Designing an antibody Fv against glutaredoxin 2

The target is glutaredoxin 2 from Actinomycetes, possibly a single domain of it: MKATLGITLIGRQGCHLCEEAQNILAGVIARFAAENPLIEYVIDDVDVDSDLELRDKYSDEVPVLLINGQQVAFLKFDADRIYSRLGDFAKN

The starting Fv, numbered sequentially along each chain: VH: QVQLVQSGAEVKKPGASVKVSCKVSGYTLFDRLIHWVRQAPGKGLEWMGGFDLLEFKTIYAQKFQGRVTMTEDTSTDTAYMELSSLRSEDTAVYYCATRVPGSKGLYTLDPWGQGTLVTVSS VL: QSVVTQPPSVSAAPGQKVTISCSGSSSNIGGNYVSWYQQLPGTAPKLLIYDDNQRPSGIPDRFSGSKSGTSATLGITGLQTGDEADYYCGTWDSSLKAYVFGGGTKLTVL

Backbone model:
Amino acid sequence: MKATLGITLIGRQGCHLCEEAQNILAGVIARFAAENPLIEYVIDDVDVDSDLELRDKYSDEVPVLLINGQQVAFLKFDADRIYSRLGDFAKN
Amino acid sequence: QVQLVQSGAEVKKPGASVKVSCKVSGYTLFDRLIHWVRQAPGKGLEWMGGFDLLEFKTIYAQKFQGRVTMTEDTSTDTAYMELSSLRSEDTAVYYCATRVPGSKGLYTLDPWGQGTLVTVSS
Amino acid sequence: QSVVTQPPSVSAAPGQKVTISCSGSSSNIGGNYVSWYQQLPGTAPKLLIYDDNQRPSGIPDRFSGSKSGTSATLGITGLQTGDEADYYCGTWDSSLKAYVFGGGTKLTVL
Repeated sequence: MKATLGITLIGRQGCHLCEEAQNILAGVIARFAAENPLIEYVIDDVDVDSDLELRDKYSDEVPVLLINGQQVAFLKFDADRIYSRLGDFAKN
Repeated sequence: QVQLVQSGAEVKKPGASVKVSCKVSGYTLFDRLIHWVRQAPGKGLEWMGGFDLLEFKTIYAQKFQGRVTMTEDTSTDTAYMELSSLRSEDTAVYYCATRVPGSKGLYTLDPWGQGTLVTVSS
Repeated sequence: QSVVTQPPSVSAAPGQKVTISCSGSSSNIGGNYVSWYQQLPGTAPKLLIYDDNQRPSGIPDRFSGSKSGTSATLGITGLQTGDEADYYCGTWDSSLKAYVFGGGTKLTVL
């Protein structure tokens, strides 16, 4: 059976923390994908201002990282913690 | 470049089902947010549903809830749309399209497949 | 019936300018980003404008988009016969939790 990881970064244009988070996430995904080549990845960036409900839920927390629809990090990202969480979702 | 190639035209009778395929190429890690849109002859575009990464599930336009199933086969990079209990009003061109990653608008669609004509007649 | 409305048709001569309107509400155009799609006769739709006013690579700058309140506008200058097509606006509707298209506008270049 083939695991699928859905990875969503919710951010806002001009957000310094969002730029940092994007850089950290890109490196973590590259490392994880290299070590887990049989996993299917679906990856997207989403603007928190694209939808009223999205703004209401996340506007004060961006950047927000979702894995398979579940929030796993916000504001400041830790590469090793995110790597570990990717592993947790890949087993399920 | 992402390319979407759809299965060929189908003729169906009322009450049958149809399953349209959409083969995605040119993507590896950062895509495959497939949505389906249909267009009846001489009519406008109608969004049917698609994969919502935020909730990590497929969402369906209310009009089609209960009759449509959208699935993916990740081993072949192919998305499917199956519409059941077909009626003559379901005669349309069915398109697959991809959400543009990183666009500010939710479900901005580019590129589109070439379309699949489904004709429902008795 | 779409919750977002467009004029059914517009026309103008080659070289002229037209605008195509797209009218909605705070739950769609007013609160979310608008895209425009061009559908040439017999072809699939093509993204023309996204994020209200951005052009994808390959779309000439004579196509433009703008938004004010709950109304969006597609502008086309220097009309060519090849611009004869149906034009659709599209956006997310937060109340319906659905992507919605306008009813489409047929552009005729006379």

All structures and binding changes here are computed predictions, not measurements.

The first variant is VH R32N, in CDR-H1. The starting Fv has no reliable placement on the target, so VH Arg32 has no known partners. With R32N applied, predicted binding is reduced. The placement stays uncertain, leaving no contacts to explain the drop.

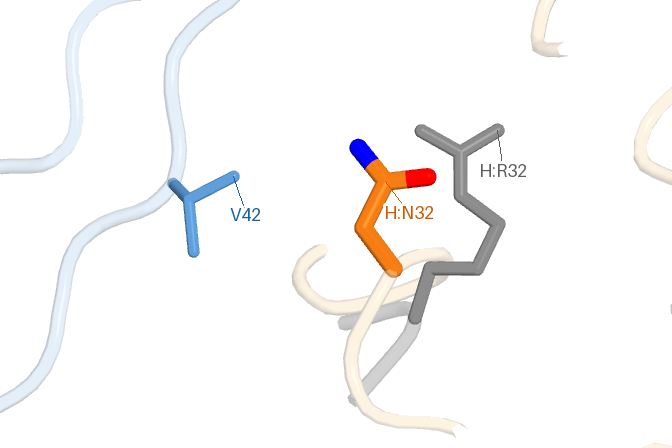
VH R32N near target Val42, with the old binder overlaid on the new pose, the old side chain gray, the new one orange and target residues blue. Only one of the repeated predictions is pictured each time, with dashes for its possible hydrogen bonds; only those that persist from model to model count as bonds in the text.

Next, VH L33V shortens the neighboring leucine, whose contacts are equally unknown. After L33V, the binder is predicted to bind more loosely than the start. Again, the model is too uncertain to say why.

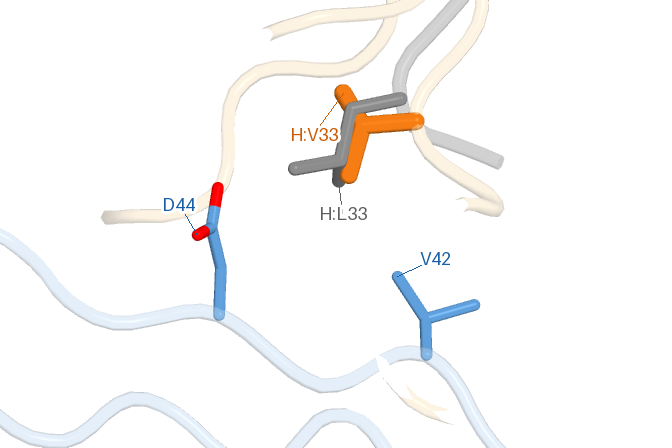
VH L33V with target Val42 and Asp44.

VH L29N/VL S94D changes CDR-H1 and CDR-L3, at positions with no assignable partners. The modelled interaction loses strength against the start. No definite binding mode appears, and neither mutation can be blamed individually.

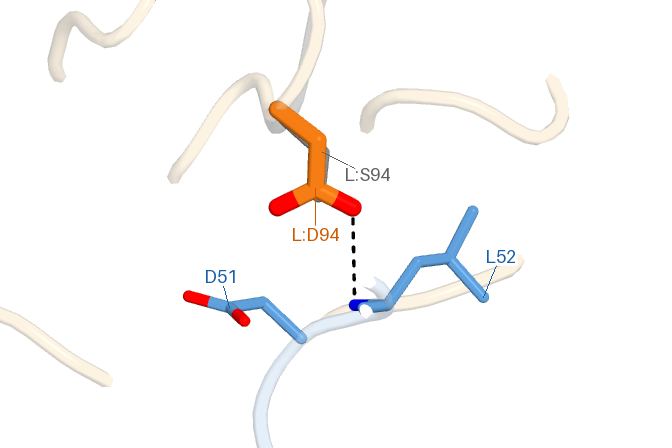
VL S94D with target Asp51 and Leu52.

VH D31R reverses the charge of another CDR-H1 residue without known contacts. It yields a binder expected to grip the target more firmly, and is carried forward. A defined interface appears: VH Arg31 lies against target Glu40 and Val42, forms a salt bridge with Glu40, and makes a backbone-to-backbone hydrogen bond with target Tyr41. Replacing an acid with a base beside a glutamate probably helps the loop settle along this strand.

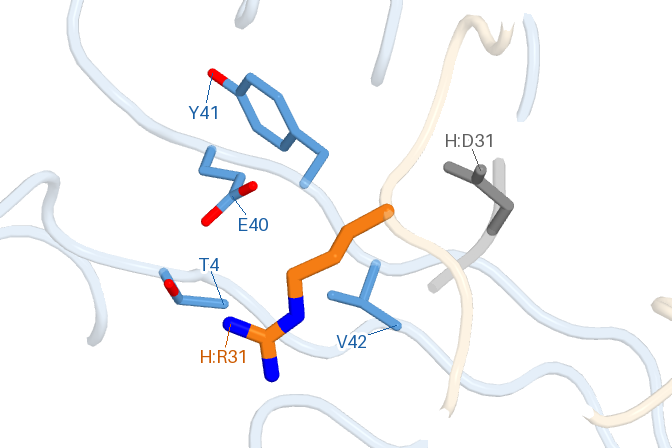
VH D31R with target Thr4, Glu40, Tyr41 and Val42.

VH L33F/L54Y turns two leucines into aromatics. VH Leu33 touches target Val42, while VH Leu54, in CDR-H2, touches target Ile10 and Leu54. With both applied, predicted binding is greatly reduced. The Fv no longer docks convincingly, perhaps because one or both rings are too bulky for these spaces.

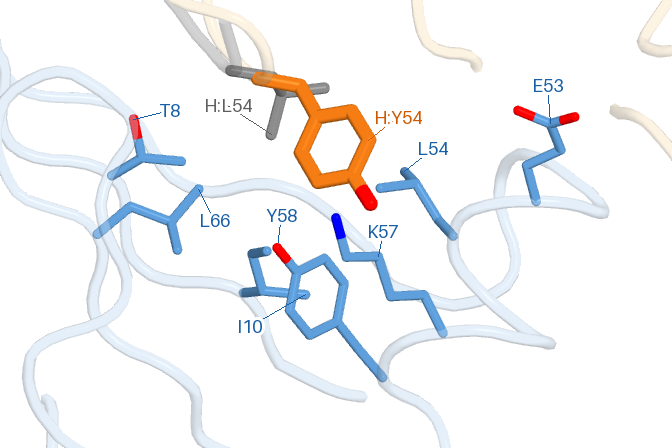
VH L54Y among target residues including Ile10, Glu53 and Leu54.

In VH L29F/VL Y33S, the original VH Leu29 has no consistent contact, while VL Tyr33, in CDR-L1, hydrogen bonds to target Asp47 and rests on Ser50. After these mutations, the binder is predicted to bind tighter, and both are kept. VH Phe29 only grazes target Tyr41, and VL Ser33 pairs its backbone with that of target Ser50. VH Leu106 gains packing on target Val46 and VL Asn32 bonds to the backbone of target Leu52, although CDR-H2 gives up some packing. The small serine may let CDR-L1 approach more closely, but the two effects cannot be separated.

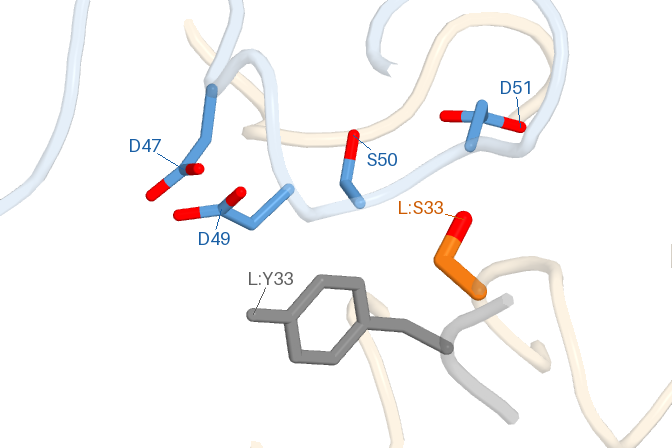
VL Y33S with target Asp47, Asp49, Ser50 and Asp51.

VH F30N replaces a CDR-H1 ring lying against target Tyr41 and Ile43. The modelled interaction gains a great deal of strength over the best design so far, and the mutation stays. VH Asn30 still touches target Ile43 and now hydrogen bonds to its backbone, while VH Phe29 also comes to rest on that isoleucine. An exposed strand backbone offers polar groups that a short amide can satisfy and a phenyl ring cannot, which likely explains the gain.

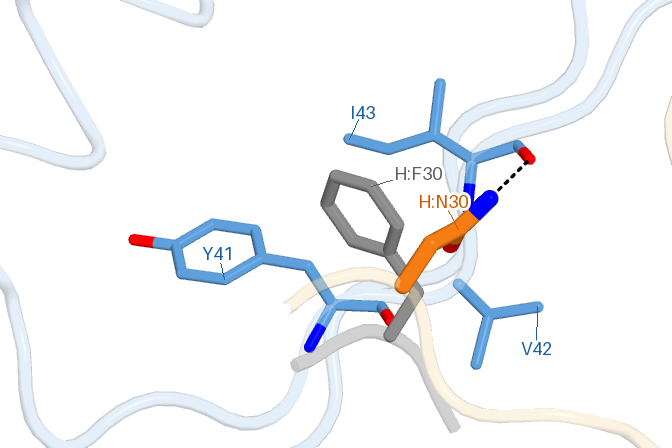
VH F30N with target Tyr41, Val42 and Ile43.

VH N30R/K104Y changes that asparagine along with a CDR-H3 lysine, which hydrogen bonds to target Gln13, leans on Asp47, and uses its backbone to bond with Asp47 and Ser50. The pair yields a binder expected to grip far less firmly. VH Arg30 only brushes target Tyr41 and Ile43, VH Tyr104 finds no stable partner, and VH Phe29 loses its packing. Two anchoring points seem to be disrupted at once.

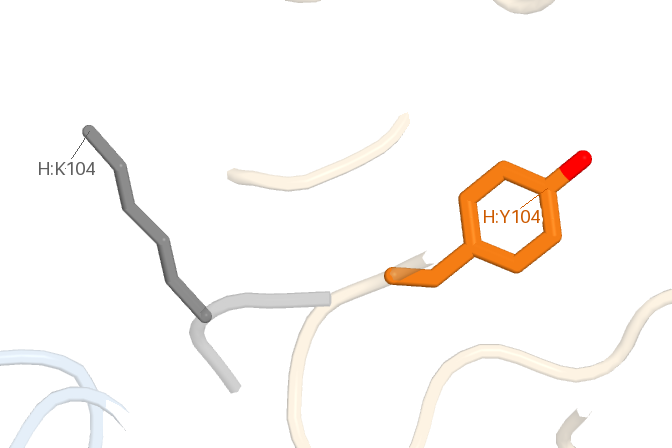
VH K104Y, with the old binder overlaid on the new pose and no target residue close enough to draw.

VH L54S/G105T alters a leucine resting on target Glu53 and Leu54, and a CDR-H3 glycine skimming target Ser50 and Asp51. With these applied, computed binding is reduced. VH Ser54 makes only glancing contact with target Thr8, Leu66 and Gly69, as VH Thr105 does with target Ser50, and VH Leu106 loses its packing on target Asp51. Lost hydrophobic surface or a less adaptable loop could be responsible.

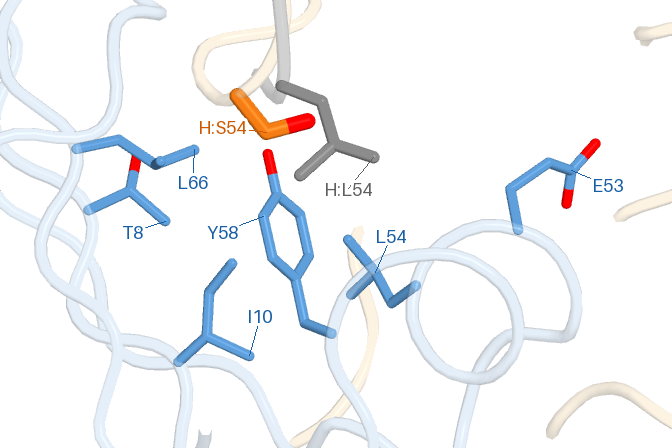
VH L54S among target residues including Thr8, Glu53, Leu54 and Leu66.

VH R31T replaces the arginine whose backbone bonds to that of target Tyr41. After R31T, the binder is predicted to bind much more loosely. VH Thr31 has no lasting contact, VH Asn30 lets go of target Ile43, and VH Phe29 leaves target Ala33. Even a backbone bond can depend on the side chain: beta-branched threonine may reshape the loop, and it also removes a charge suited to this acidic target.

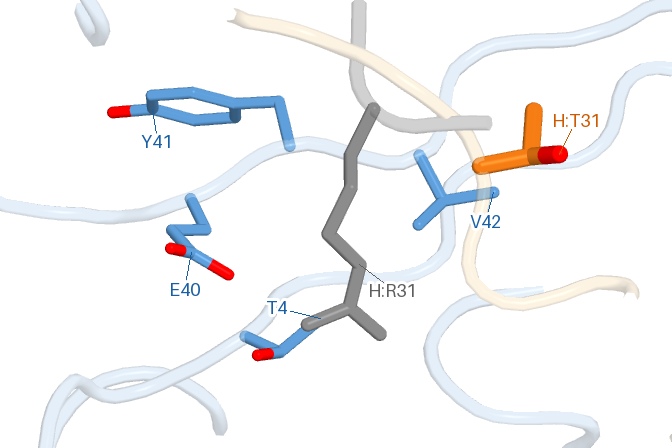
VH R31T with target Thr4, Glu40, Tyr41 and Val42.

VL S33T adds a methyl group to the serine that pairs with the backbone of target Ser50. The modelled interaction loses strength against the best design so far. VL Thr33 keeps that bond and even adds packing on Ser50, so the contacts do not explain the loss.

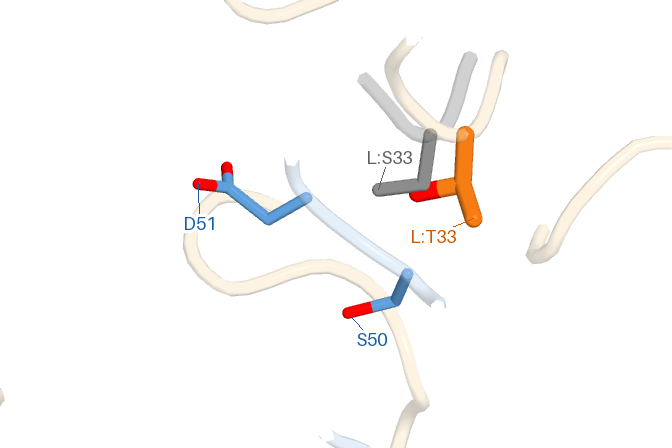
VL S33T with target Ser50 and Asp51.

VH L53I/V100N changes a CDR-H2 leucine touching target Thr8 and Asp44, and a CDR-H3 valine with no regular partner. It yields a binder expected to grip more firmly, and both mutations are carried forward. VH Ile53 keeps only the Asp44 contact, and VH Asn100 remains unengaged. Elsewhere, VH Phe29 reaches target Ile29 and VH Lys104 forms a salt bridge with target Asp45, while some other CDR-H3 contacts disappear. The benefit may be an indirect adjustment of the loops, caused by either mutation or both.

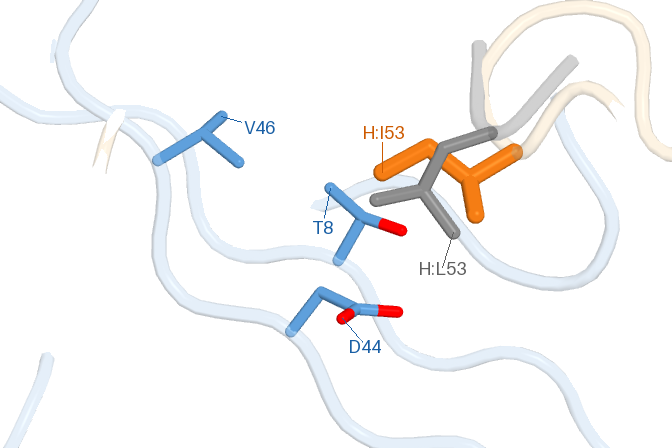
VH L53I with target Thr8, Asp44 and Val46.

VH N30R now comes alone, replacing the asparagine that touches target Ile43 and bonds to its backbone. With N30R applied, predicted binding is sharply reduced. VH Arg30 instead lies against target Glu40 and bonds to the backbone of Tyr41. VH Phe29 loses target Ile29 and Ala33, and VH Arg31 loses a hydrogen bond to target Thr4. The long side chain appears to pull CDR-H1 out of alignment with the strand.

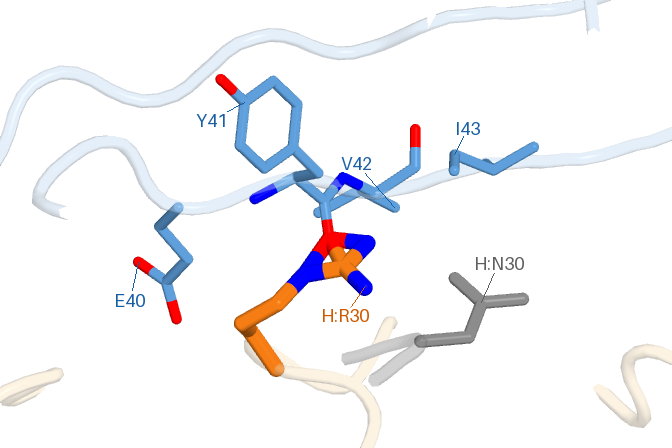
VH N30R with target Glu40 through Ile43, the old binder overlaid on the new pose.

VH K104E/L106F changes two CDR-H3 residues. The lysine pairs with target Asp45 and bonds through its backbone to Asp47 and Ser50; the leucine touches target Asp51 and Leu54, its backbone bonding to Asp51. After these mutations, the binder is predicted to bind far more loosely. VH Glu104 disengages, while VH Phe106 sits against target Val46 and Asp51 without the hydrogen bond. Repulsion between the new glutamate and the target's aspartates is a plausible cause, though the ring may contribute.

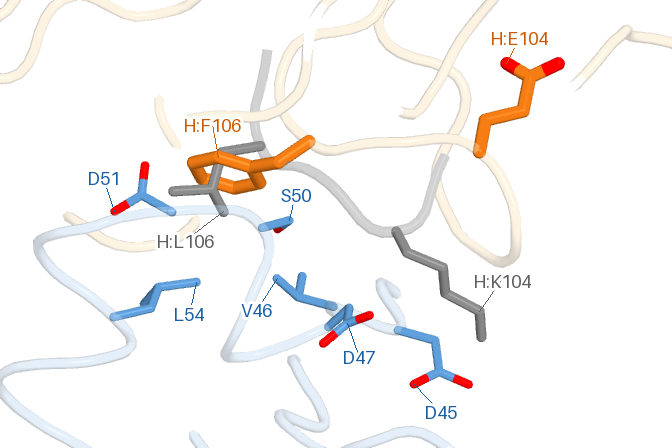
VH K104E/L106F with target residues including Asp45, Val46, Asp47 and Asp51.

VH R99E/L106W replaces the same leucine and a CDR-H3 arginine that forms a salt bridge with target Asp44. The modelled interaction loses much of its strength, and no trustworthy docking remains. Putting an acid opposite Asp44 probably hurts, but the bulk of tryptophan could too.

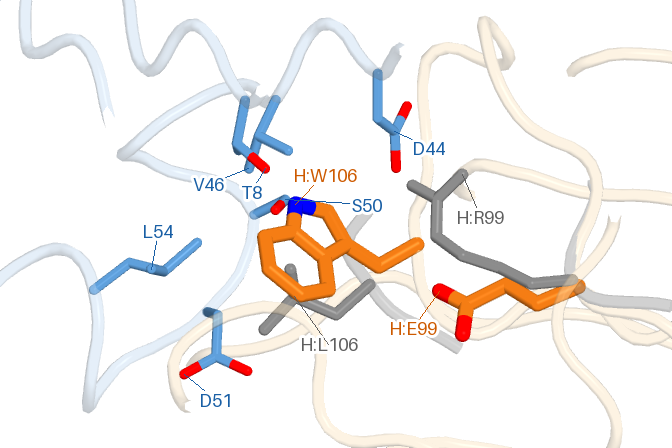
VH R99E/L106W with target residues including Asp44, Val46, Asp51 and Leu54.

VL W92K replaces a CDR-L3 tryptophan in light contact with target Asp51 and Glu53. It yields a binder expected to grip about as firmly, and is not adopted. VL Lys92 forms salt bridges with both acids, but VH Leu106 loses its backbone bond to target Asp51. That loss, plus the cost of stripping water from charged groups, may cancel the gain.

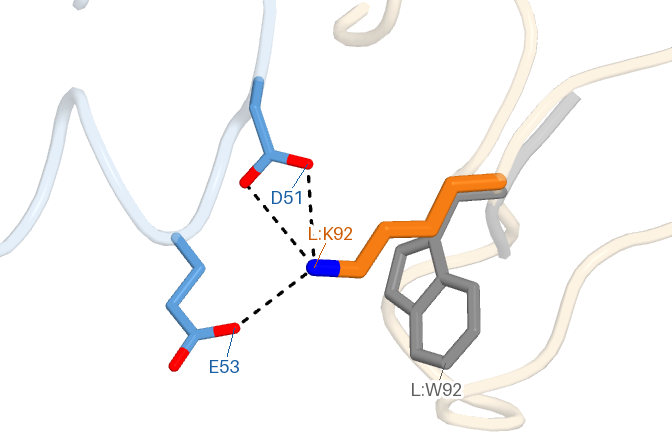
VL W92K with target Asp51 and Glu53.

VH L33E puts an acid in place of the leucine resting on target Val42. With L33E applied, computed binding is greatly reduced. VH Glu33 still touches Val42 but sits close to target Asp44, and both VH Phe29 and VH Asn30 lose contacts. Charge repulsion likely displaces the loop.

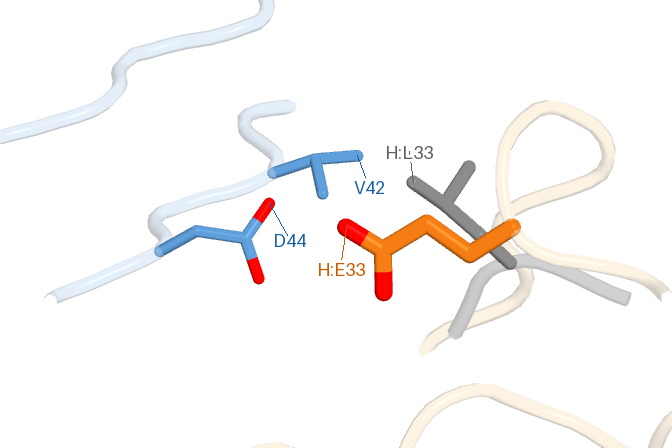
VH L33E with target Val42 and Asp44.

VH Y27L/G105V changes a CDR-H1 tyrosine that grazes target Glu40 and the glycine skimming target Val46, Ser50 and Asp51. Afterward, the binder is predicted to bind more loosely. VH Leu27 has no stable contact, and VH Val105 just reaches target Ser50. CDR-H3 gains some packing, but VH Phe29 loses target Ile29 and Ala33, and VH Arg31 loses target Thr4. These CDR-H1 losses may outweigh the gains, whichever mutation causes them.

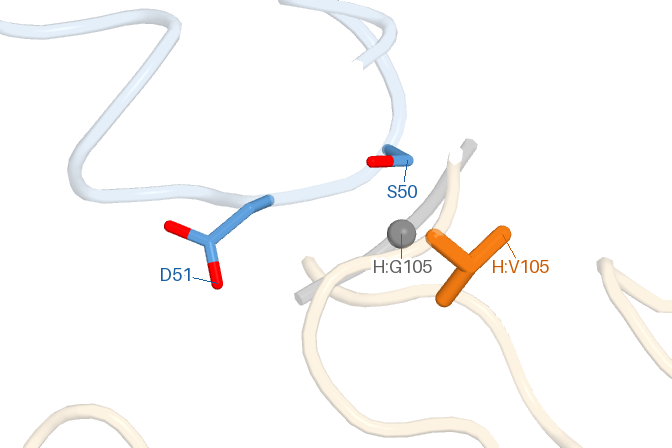
VH G105V with target Ser50 and Asp51.

The best design overall carries VH L29F/F30N/D31R/L53I/V100N and VL Y33S. It has a confidently modelled interface and is predicted to bind far better than the start: VH: QVQLVQSGAEVKKPGASVKVSCKVSGYTFNRRLIHWVRQAPGKGLEWMGGFDILEFKTIYAQKFQGRVTMTEDTSTDTAYMELSSLRSEDTAVYYCATRNPGSKGLYTLDPWGQGTLVTVSS VL: QSVVTQPPSVSAAPGQKVTISCSGSSSNIGGNSVSWYQQLPGTAPKLLIYDDNQRPSGIPDRFSGSKSGTSATLGITGLQTGDEADYYCGTWDSSLKAYVFGGGTKLTVL

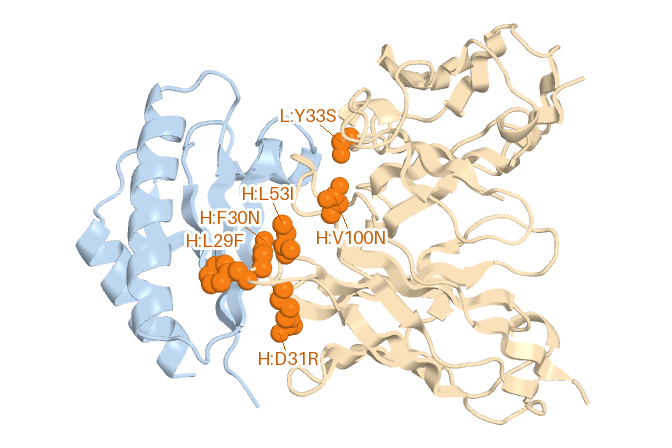
The whole final complex, with the target pale blue, the binder pale orange and side chains that differ from the start as orange spheres.

The predictions favor a CDR-H1 that lies along the target strand from Glu40 to Ile43. That means a short amide at VH 30 to bond with the backbone, arginine at VH 31 beside target Glu40 and Thr4, and leucine at VH 33 against target Val42. Phenylalanine at VH 29, though never tested alone, covers the hydrophobic patch of target Ile29, Ala33, Tyr41 and Ile43.

Along the acidic stretch that follows, they favor positive charges at VH 99 and 104, opposite target Asp44 and Asp45. The best design also keeps aliphatic side chains at VH 53, 54 and 106 and glycine at VH 105, although all this evidence comes from paired mutations. CDR-L1 holds the backbone of target Ser50 and Leu52, with serine preferred over threonine at VL 33.

The predictions argue against new acids facing the target's aspartates, arginine at VH 30, threonine at VH 31 and, less certainly, large aromatics at VH 33, 54 and 106. Extra packing or salt bridges alone do not guarantee better predicted binding, especially when they cost an existing backbone hydrogen bond.